# Mutating a helical minibinder against a DUF1330 protein

The target is a DUF1330 domain-containing protein from Eubacteriales. Its binding site is a largely hydrophobic face of beta strands, together with nearby loops, a few charged side chains and the C-terminal tail.

Target sequence: MACYFCVDVYFNKDNERNEYDEYIAMVKPIVEAYGGKYLVRSENVMALSESRTPNRVILIRFPNKEALDKCFGSNEYISIMHKRTSTVDARAVVINEEIL

The binder has 81 residues and lays two helices across this site.

Starting sequence: MSEEREERIRELEEIIAELEEIRRKLFDRHNRARNELANNPNLSEKERERLISILWSTIGMMVHVERYLGIARRELKRLRS

Co-folded model of the target and the binder:
């Protein structure tokens, strides 16, 4: 059963976005190598509530939870993780179809 | 160009159908938890806390799904216009 990685991204006002943009380019082939597929990646985000609207939303489907865990625990991913954590506020949840 | 546009339309239709199924499963899970909270007199405090956590998590997940549906549907409408 599929596992969905859902990310809301908030850009920092101080923003040197070059390093985050580099991360985005580097992470896509890593995600794909572990069987992840980008279903949505968009900055055309509209508010559904009065809460702060993210600047970008990302939806990635993995074939299962194990594939997701292997991806984000991999040396490839960990070596670039700082490019995200130092530049943007990214808030993620996982929707695991198996437990629904 | 026309061929690429038609392929993207089919891809978006598949994404939308998948997201609608996830939304249905989330809605069903939310409702099962709500009904259990409302109708089961024998819930322990721990069981009650777990069910409340499910209510909140499914609401949060449905917010994500609605955003993704909105994005996919707007792109599809643009490609068909």
């Amino acid at each position: 059963m599929a596992c969905y990685f859902c990310v809301d991204v908030y850009f920092n006002k101080d923003n040197e976005r070059n390093e985050y943009d580099e991360y985005i380019a580097m992470v896509k082939p890593i995600v794909e190598a572990y069987g992840g597929k980008y279903l949505v990646r968009s900055e055309n985000v509209m508010a559904l509530s009065e809460s702060r609207t993210p600047n970008r939303v990302i939806l990635i489907r993995f074939p299962n939870k194990e594939a997701l865990d292997k991806c984000f625990g991999s040396n490839e991913y960990i070596s670039i993780m700082h490019k995200r954590t130092s530049t943007v506020d990214a808030r993620a949840v996982v929707i695991n179809e198996e437990i629904l | 160009m026309s061929e690429e546009r038609e392929e993207r339309i089919r891809e978006l239709e598949e994404i939308i159908a998948e997201l609608e199924e996830i939304r249905r499963k989330l809605f069903d899970r939310h409702n099962r938890a709500r009904n259990e909270l409302a109708n089961n007199p024998n819930l322990s405090e721990k069981e009650r806390e777990r069910l409340i956590s499910i209510l909140w998590s499914t609401i949060g997940m449905m917010v994500h799904v609605e955003r993704y549906l909105g994005i996919a549907r707007r792109e599809l409408k643009r490609l068909r216009s």

All structures here are computed rather than measured, so every effect on binding is a prediction. Each round makes one mutation in the parent, the best binder so far, and compares the variant with it.

1. Binder Glu11, in helix 1, only grazes target Lys37 and is mutated to Asn. The bottom line is much poorer predicted binding, and the variant cannot be placed reliably on the target. So slight a contact does not explain the loss, although removing a charge near Lys37 or introducing a weaker helix former may contribute.

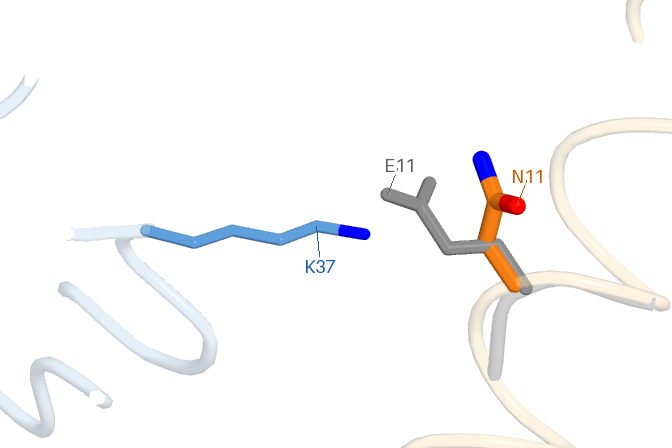
Glu11 to Asn is laid onto the parent's pose near target Lys37, with the old side chain gray, the new one orange and target residues blue. Only one of the repeated predictions is pictured each time, with dashes for its possible hydrogen bonds; a bond that most other predictions lack is treated as absent in the text.

2. Binder Lys25, in helix 1, forms a salt bridge with target Glu97 and rests against Leu100 of the target's tail. With Lys25 to Gln, predicted binding deteriorates sharply versus the parent. No dependable bound arrangement emerges. Glutamine is shorter and uncharged, so it probably complements the acidic tail less well.

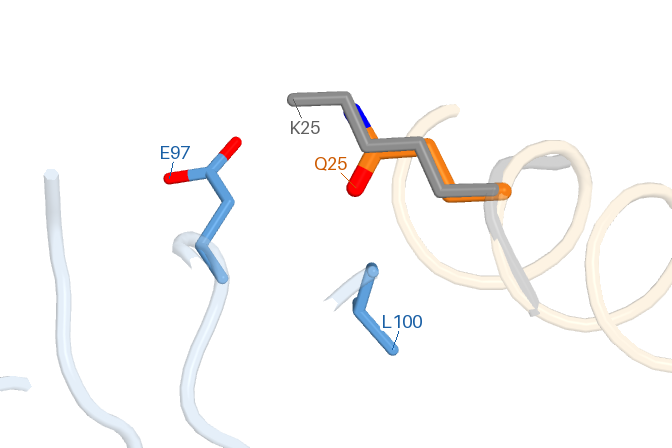
Lys25 to Gln is overlaid on the parent's pose beside target Glu97 and Leu100.

3. Glu18 to Tyr replaces a helix 1 residue that lies against target Tyr4 and Arg61, hydrogen bonding to the first and forming a salt bridge with the second. Introduced into this binder, the mutation is a major setback for predicted binding. The variant's position on the target is uncertain. Tyrosine cannot supply the negative charge and may be too bulky for this polar spot.

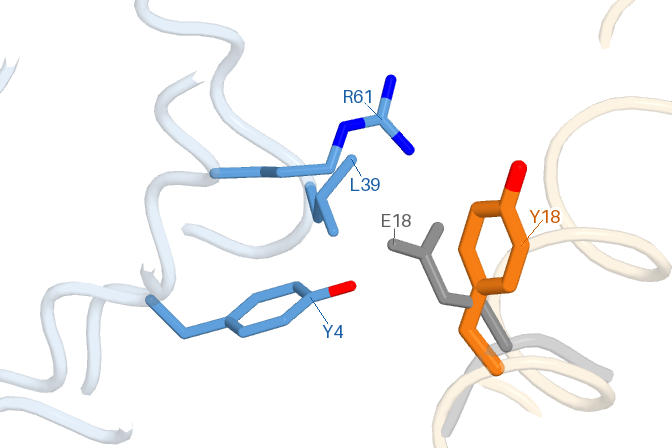
Glu18 to Tyr is overlaid on the parent's pose beside target Tyr4, Leu39 and Arg61.

4. Binder Met61, in helix 2, contacts target Ile95. It would seem that Met61 to Tyr leaves predicted affinity higher, and the variant becomes the parent. The tyrosine touches target Val93, Ile95 and Ile99, while binder Lys25 loses its salt bridge. A broad ring probably covers this hydrophobic patch better than a slender methionine.

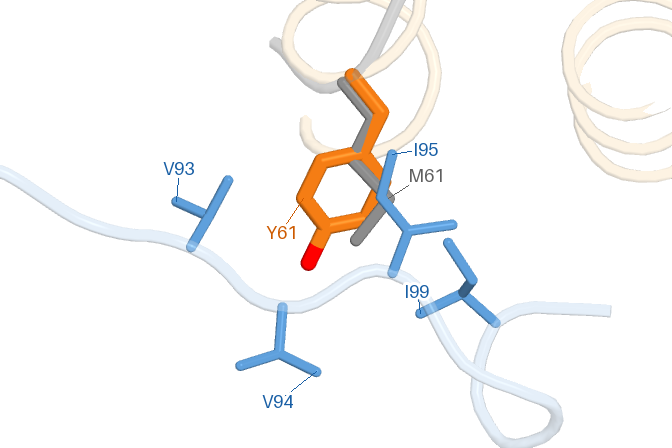
Met61 to Tyr is shown with target Val93, Val94, Ile95 and Ile99.

5. Val63 to Leu enlarges a helix 2 side chain that just brushes target Leu48. The bottom line is poorer predicted binding, so valine stays. Leucine makes the same marginal contact, which leaves the decline unexplained.

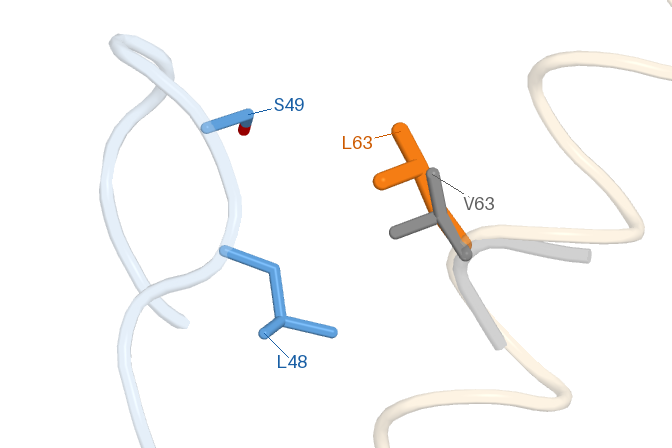
Val63 to Leu is shown with target Leu48 and Ser49.

6. Binder Ile22, in helix 1, sits against target Tyr4. With Ile22 to Leu, predicted binding improves over the parent, and the mutation is carried forward. Leucine still meets Tyr4. Elsewhere, binder Lys25 regains its salt bridge to target Glu97, while binder Arg29 and Tyr61 stop packing against target Ile99. The gain may reflect this small rearrangement or leucine's greater preference for a helix.

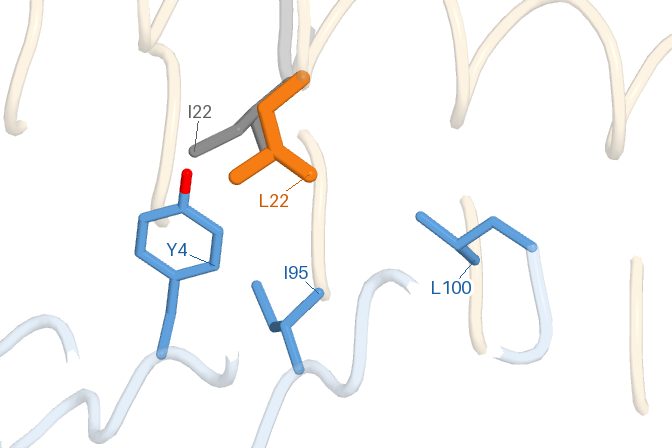
Ile22 to Leu is shown with target Tyr4, Ile95 and Leu100.

7. Leu26 to Trp changes a helix 1 residue that leans on target Leu100. In this binder, the mutation is a severe setback for modelled binding. No trustworthy complex results. The large indole ring may not fit between the helix and the target's tail.

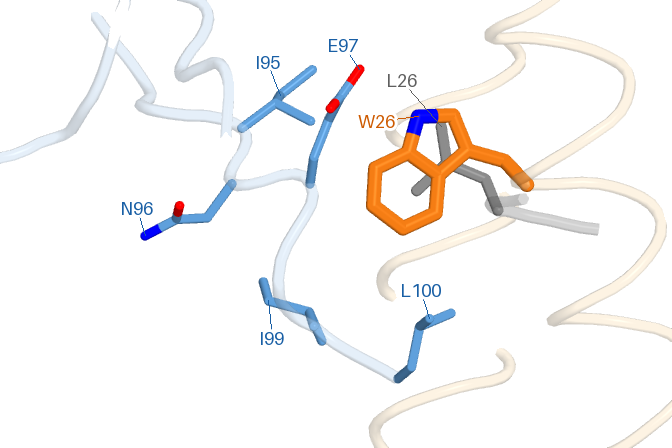
Leu26 to Trp is shown with target Ile95, Asn96, Glu97, Ile99 and Leu100.

8. Binder Tyr68, in helix 2, nestles among target Cys6, Val40, Val57, Ile58 and Leu59 and hydrogen bonds to the Ile58 backbone. Tyr68 to Gly would seem to leave predicted affinity lower. Glycine scarcely reaches target Val40. Binder Leu19 and Ile71 pick up target Leu59 and Val57, respectively, while binder Arg67 loses target Val45. The new contacts probably compensate only in part for the missing ring and hydrogen bond.

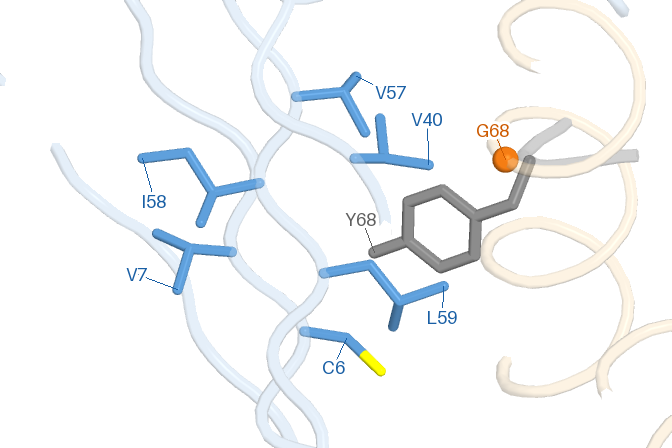
Tyr68 to Gly is shown with target Cys6, Val40, Val57, Ile58 and Leu59.

9. Ile15 to Trp alters the helix 1 residue that rests on target Leu39. The bottom line is far weaker predicted binding, with no well-defined placement on the target. Both residues are hydrophobic, which suggests that size and shape matter at this contact.

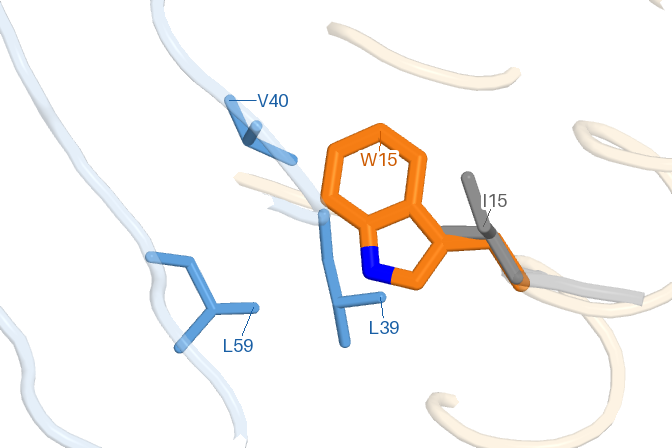
Ile15 to Trp is overlaid on the parent's pose beside target Leu39, Val40 and Leu59.

10. Binder Lys25 now lies against target Glu97 and pairs with its charge. With Lys25 to Asn, computed binding deteriorates steeply versus the parent. The bound arrangement is uncertain, as it is with glutamine. Both amides plausibly lack the reach and charge that suit the tail, although round 4 shows that a design retaining lysine can improve without the salt bridge itself.

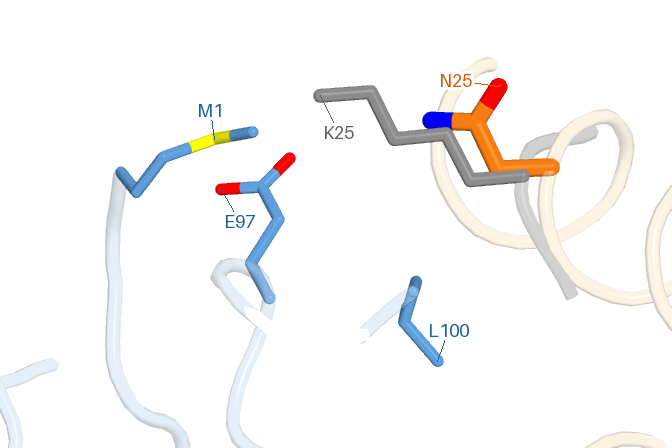
Lys25 to Asn is overlaid on the parent's pose beside target Met1, Glu97 and Leu100.

11. Binder Arg67, in helix 2, forms a salt bridge with target Asp8 and runs along the target's loop residues Val45, Leu48 and Pro54. Introduced here, Arg67 to Ile is a large setback for predicted binding. The variant has no reliable docked position. A short, beta-branched side chain probably follows the loop poorly, and it also gives up the charge.

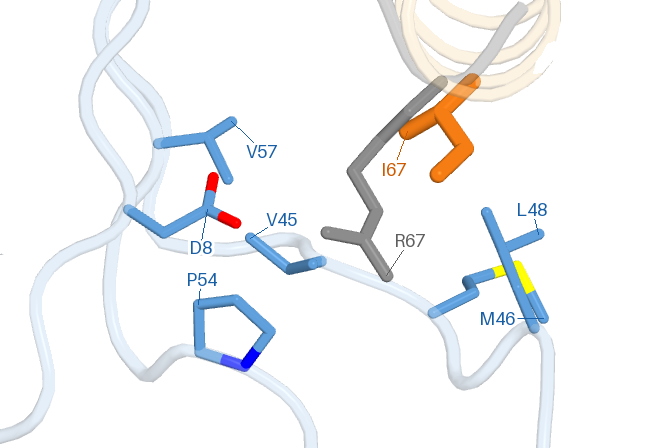
Arg67 to Ile is overlaid on the parent's pose beside target Asp8, Val45, Leu48 and Pro54.

12. Leu26 to Phe places an aromatic ring where the binder's leucine meets target Leu100. It would seem to leave predicted affinity much lower. As with tryptophan, the complex is too uncertain for contacts to be assigned. Together, the two results suggest a space that suits leucine but not a rigid ring.

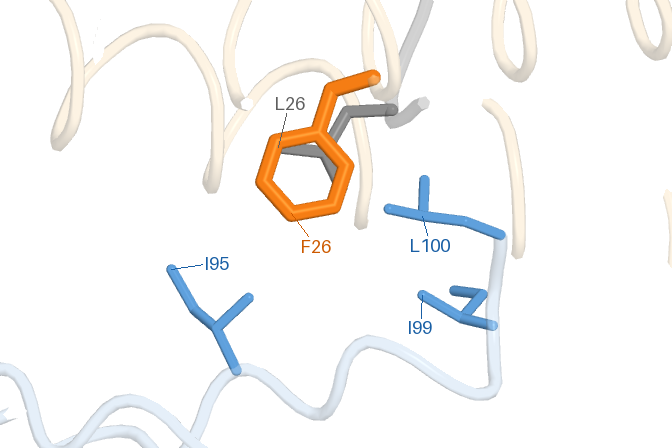
Leu26 to Phe is shown with target Ile95, Ile99 and Leu100.

13. Binder Tyr61 touches target Ile95 in the current parent. The bottom line on Tyr61 to Ile is much poorer predicted binding. Isoleucine touches Ile95 too, so the contacts alone do not account for the drop. Considering methionine as well, a long, flat side chain appears to cover this strand best.

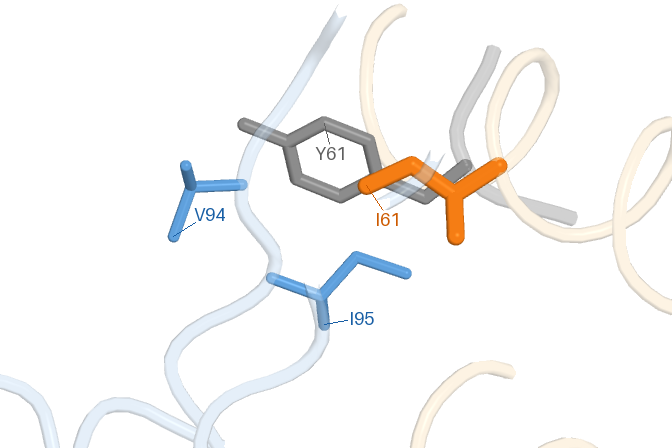
Tyr61 to Ile is shown with target Val94 and Ile95.

14. Binder Ala72, in helix 2, makes no consistent contact with the target. With Ala72 to Leu, predicted binding improves greatly, and this variant becomes the parent. Leucine reaches target Val40. In addition, binder Leu19 meets target Leu59, and binder Arg67 hydrogen bonds to the backbone of target Met46. The larger side chain likely fills unused hydrophobic space and helps both helices settle.

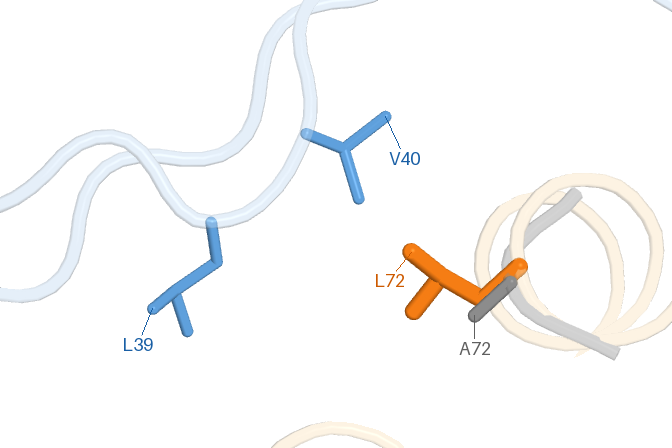
Ala72 to Leu is shown with target Leu39 and Val40.

15. Binder Arg29, in helix 1, hydrogen bonds to the backbone of target Ile99 and lies against target Leu100. Introduced into this binder, Arg29 to Pro is a major setback for predicted binding. No convincing binding mode remains. Proline cannot donate that hydrogen bond and probably distorts the helix as well.

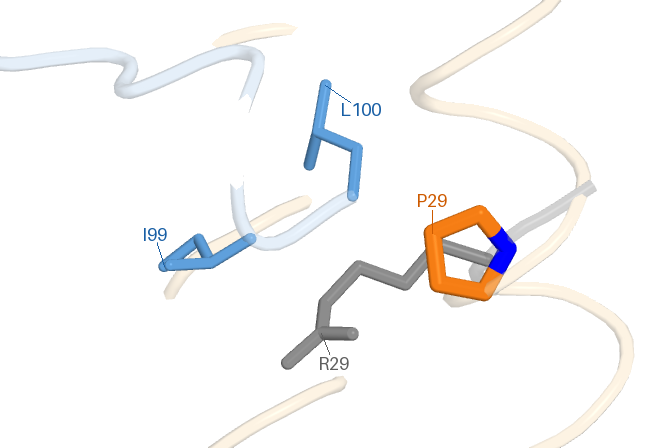
Arg29 to Pro is overlaid on the parent's pose beside target Ile99 and Leu100.

16. Binder Arg74, in helix 2, hydrogen bonds to the backbone of target Asn44 and touches target Met46. It would seem that Arg74 to His leaves predicted affinity about where it was, and the parent keeps arginine. Histidine makes no lasting contact with the target, which suggests that these peripheral interactions contribute little.

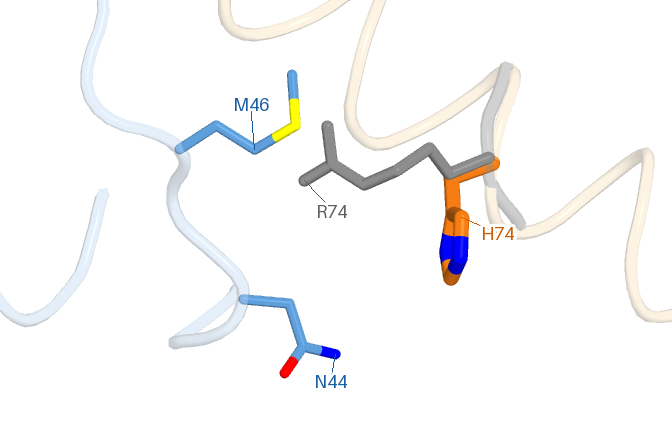
Arg74 to His is shown with target Asn44 and Met46.

17. Ile15 to Glu revisits the binder's contact with target Leu39. The bottom line is far poorer predicted binding, and the variant cannot be positioned with confidence. Burying a carboxylate against leucine is probably costly. Taken with the tryptophan result, this points to a side chain that is both nonpolar and moderate in size.

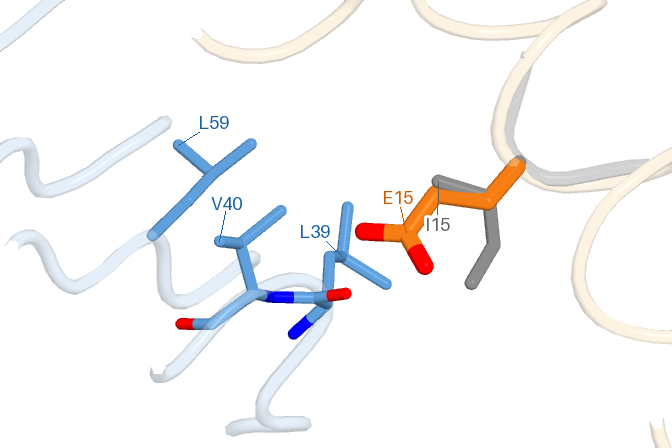
Ile15 to Glu is overlaid on the parent's pose beside target Leu39, Val40 and Leu59.

18. Binder Arg67 now contacts target Val45, Leu48 and Pro54 and hydrogen bonds to the backbone of target Met46. With Arg67 to Ala, predicted binding deteriorates versus the parent. Alanine retains only Leu48, while binder His64 gains packing and a hydrogen bond with target Arg52. Lost loop coverage probably explains the decline. It is milder than with isoleucine, perhaps because alanine suits a helix better, though the parents differ.

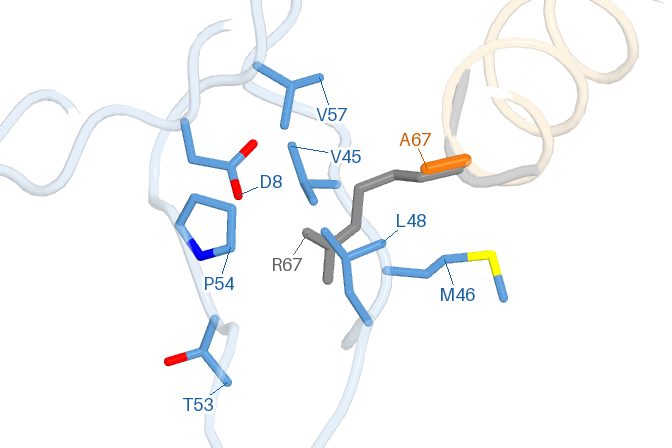
Arg67 to Ala is shown with target Asp8, Val45, Met46, Leu48 and Pro54.

19. Ile71 to Val shortens a helix 2 residue that sits against target Val40 and Ser42. In this binder, the change is roughly neutral for predicted binding, and isoleucine stays. Valine only skims target Val40, Ser42, Asn44 and Val57, while binder Arg67 trades its hydrogen bond to target Met46 for a salt bridge with target Asp8. Close packing at position 71 may matter little, or the exchange may offset its loss.

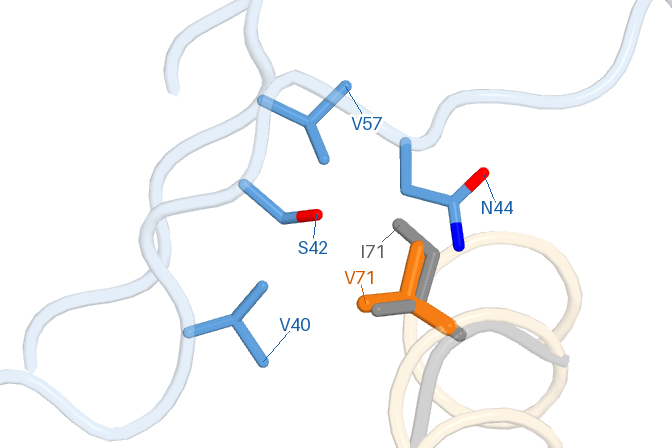
Ile71 to Val is shown with target Val40, Ser42, Asn44 and Val57.

The best design overall is the variant from round 14, which carries Ile22 to Leu, Met61 to Tyr and Ala72 to Leu. It is predicted to bind far better than the starting design, and its interface is modelled with confidence.

Final sequence: MSEEREERIRELEEIIAELEELRRKLFDRHNRARNELANNPNLSEKERERLISILWSTIGYMVHVERYLGILRRELKRLRS

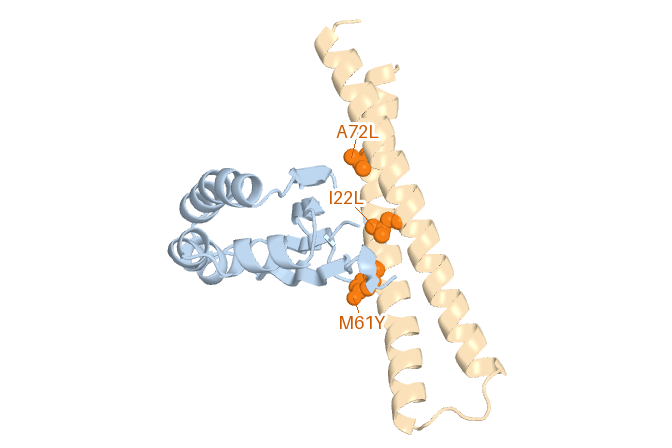
The final complex shows the target in pale blue and the binder in pale orange, with side chains that differ from the start as orange spheres.

For this target, the predictions favor a binder that covers the strands with well-fitted hydrophobic side chains. On helix 2, that means tyrosine at position 61 over target Val93 and Ile95, tyrosine at 68 reaching the backbone of target Ile58, and leucine at 72 against target Val40. On helix 1, they favor medium-sized aliphatic residues, with binder Ile15, Leu22 and Leu26 meeting target Leu39, Tyr4 and Leu100, respectively.

Around this core, the predictions favor charged side chains with enough reach: binder Glu18 opposite target Arg61, binder Lys25 opposite target Glu97, and binder Arg67 along the target's loop. Binder Arg29 contacts the tail, although a proline replacement cannot separate its side chain's role from that of an intact helix. Positions 71 and 74 appear more forgiving, accepting valine and histidine.

The binder changes that the predictions disfavor are aromatic bulk at 15, 18 or 26, a negative charge at 15, neutral amides at 25, proline at 29, and the smaller side chains tried at 61, 67 and 68. Asparagine at 11 and leucine at 63 also weaken predicted binding, so a residue that hardly meets the target is not necessarily free to change.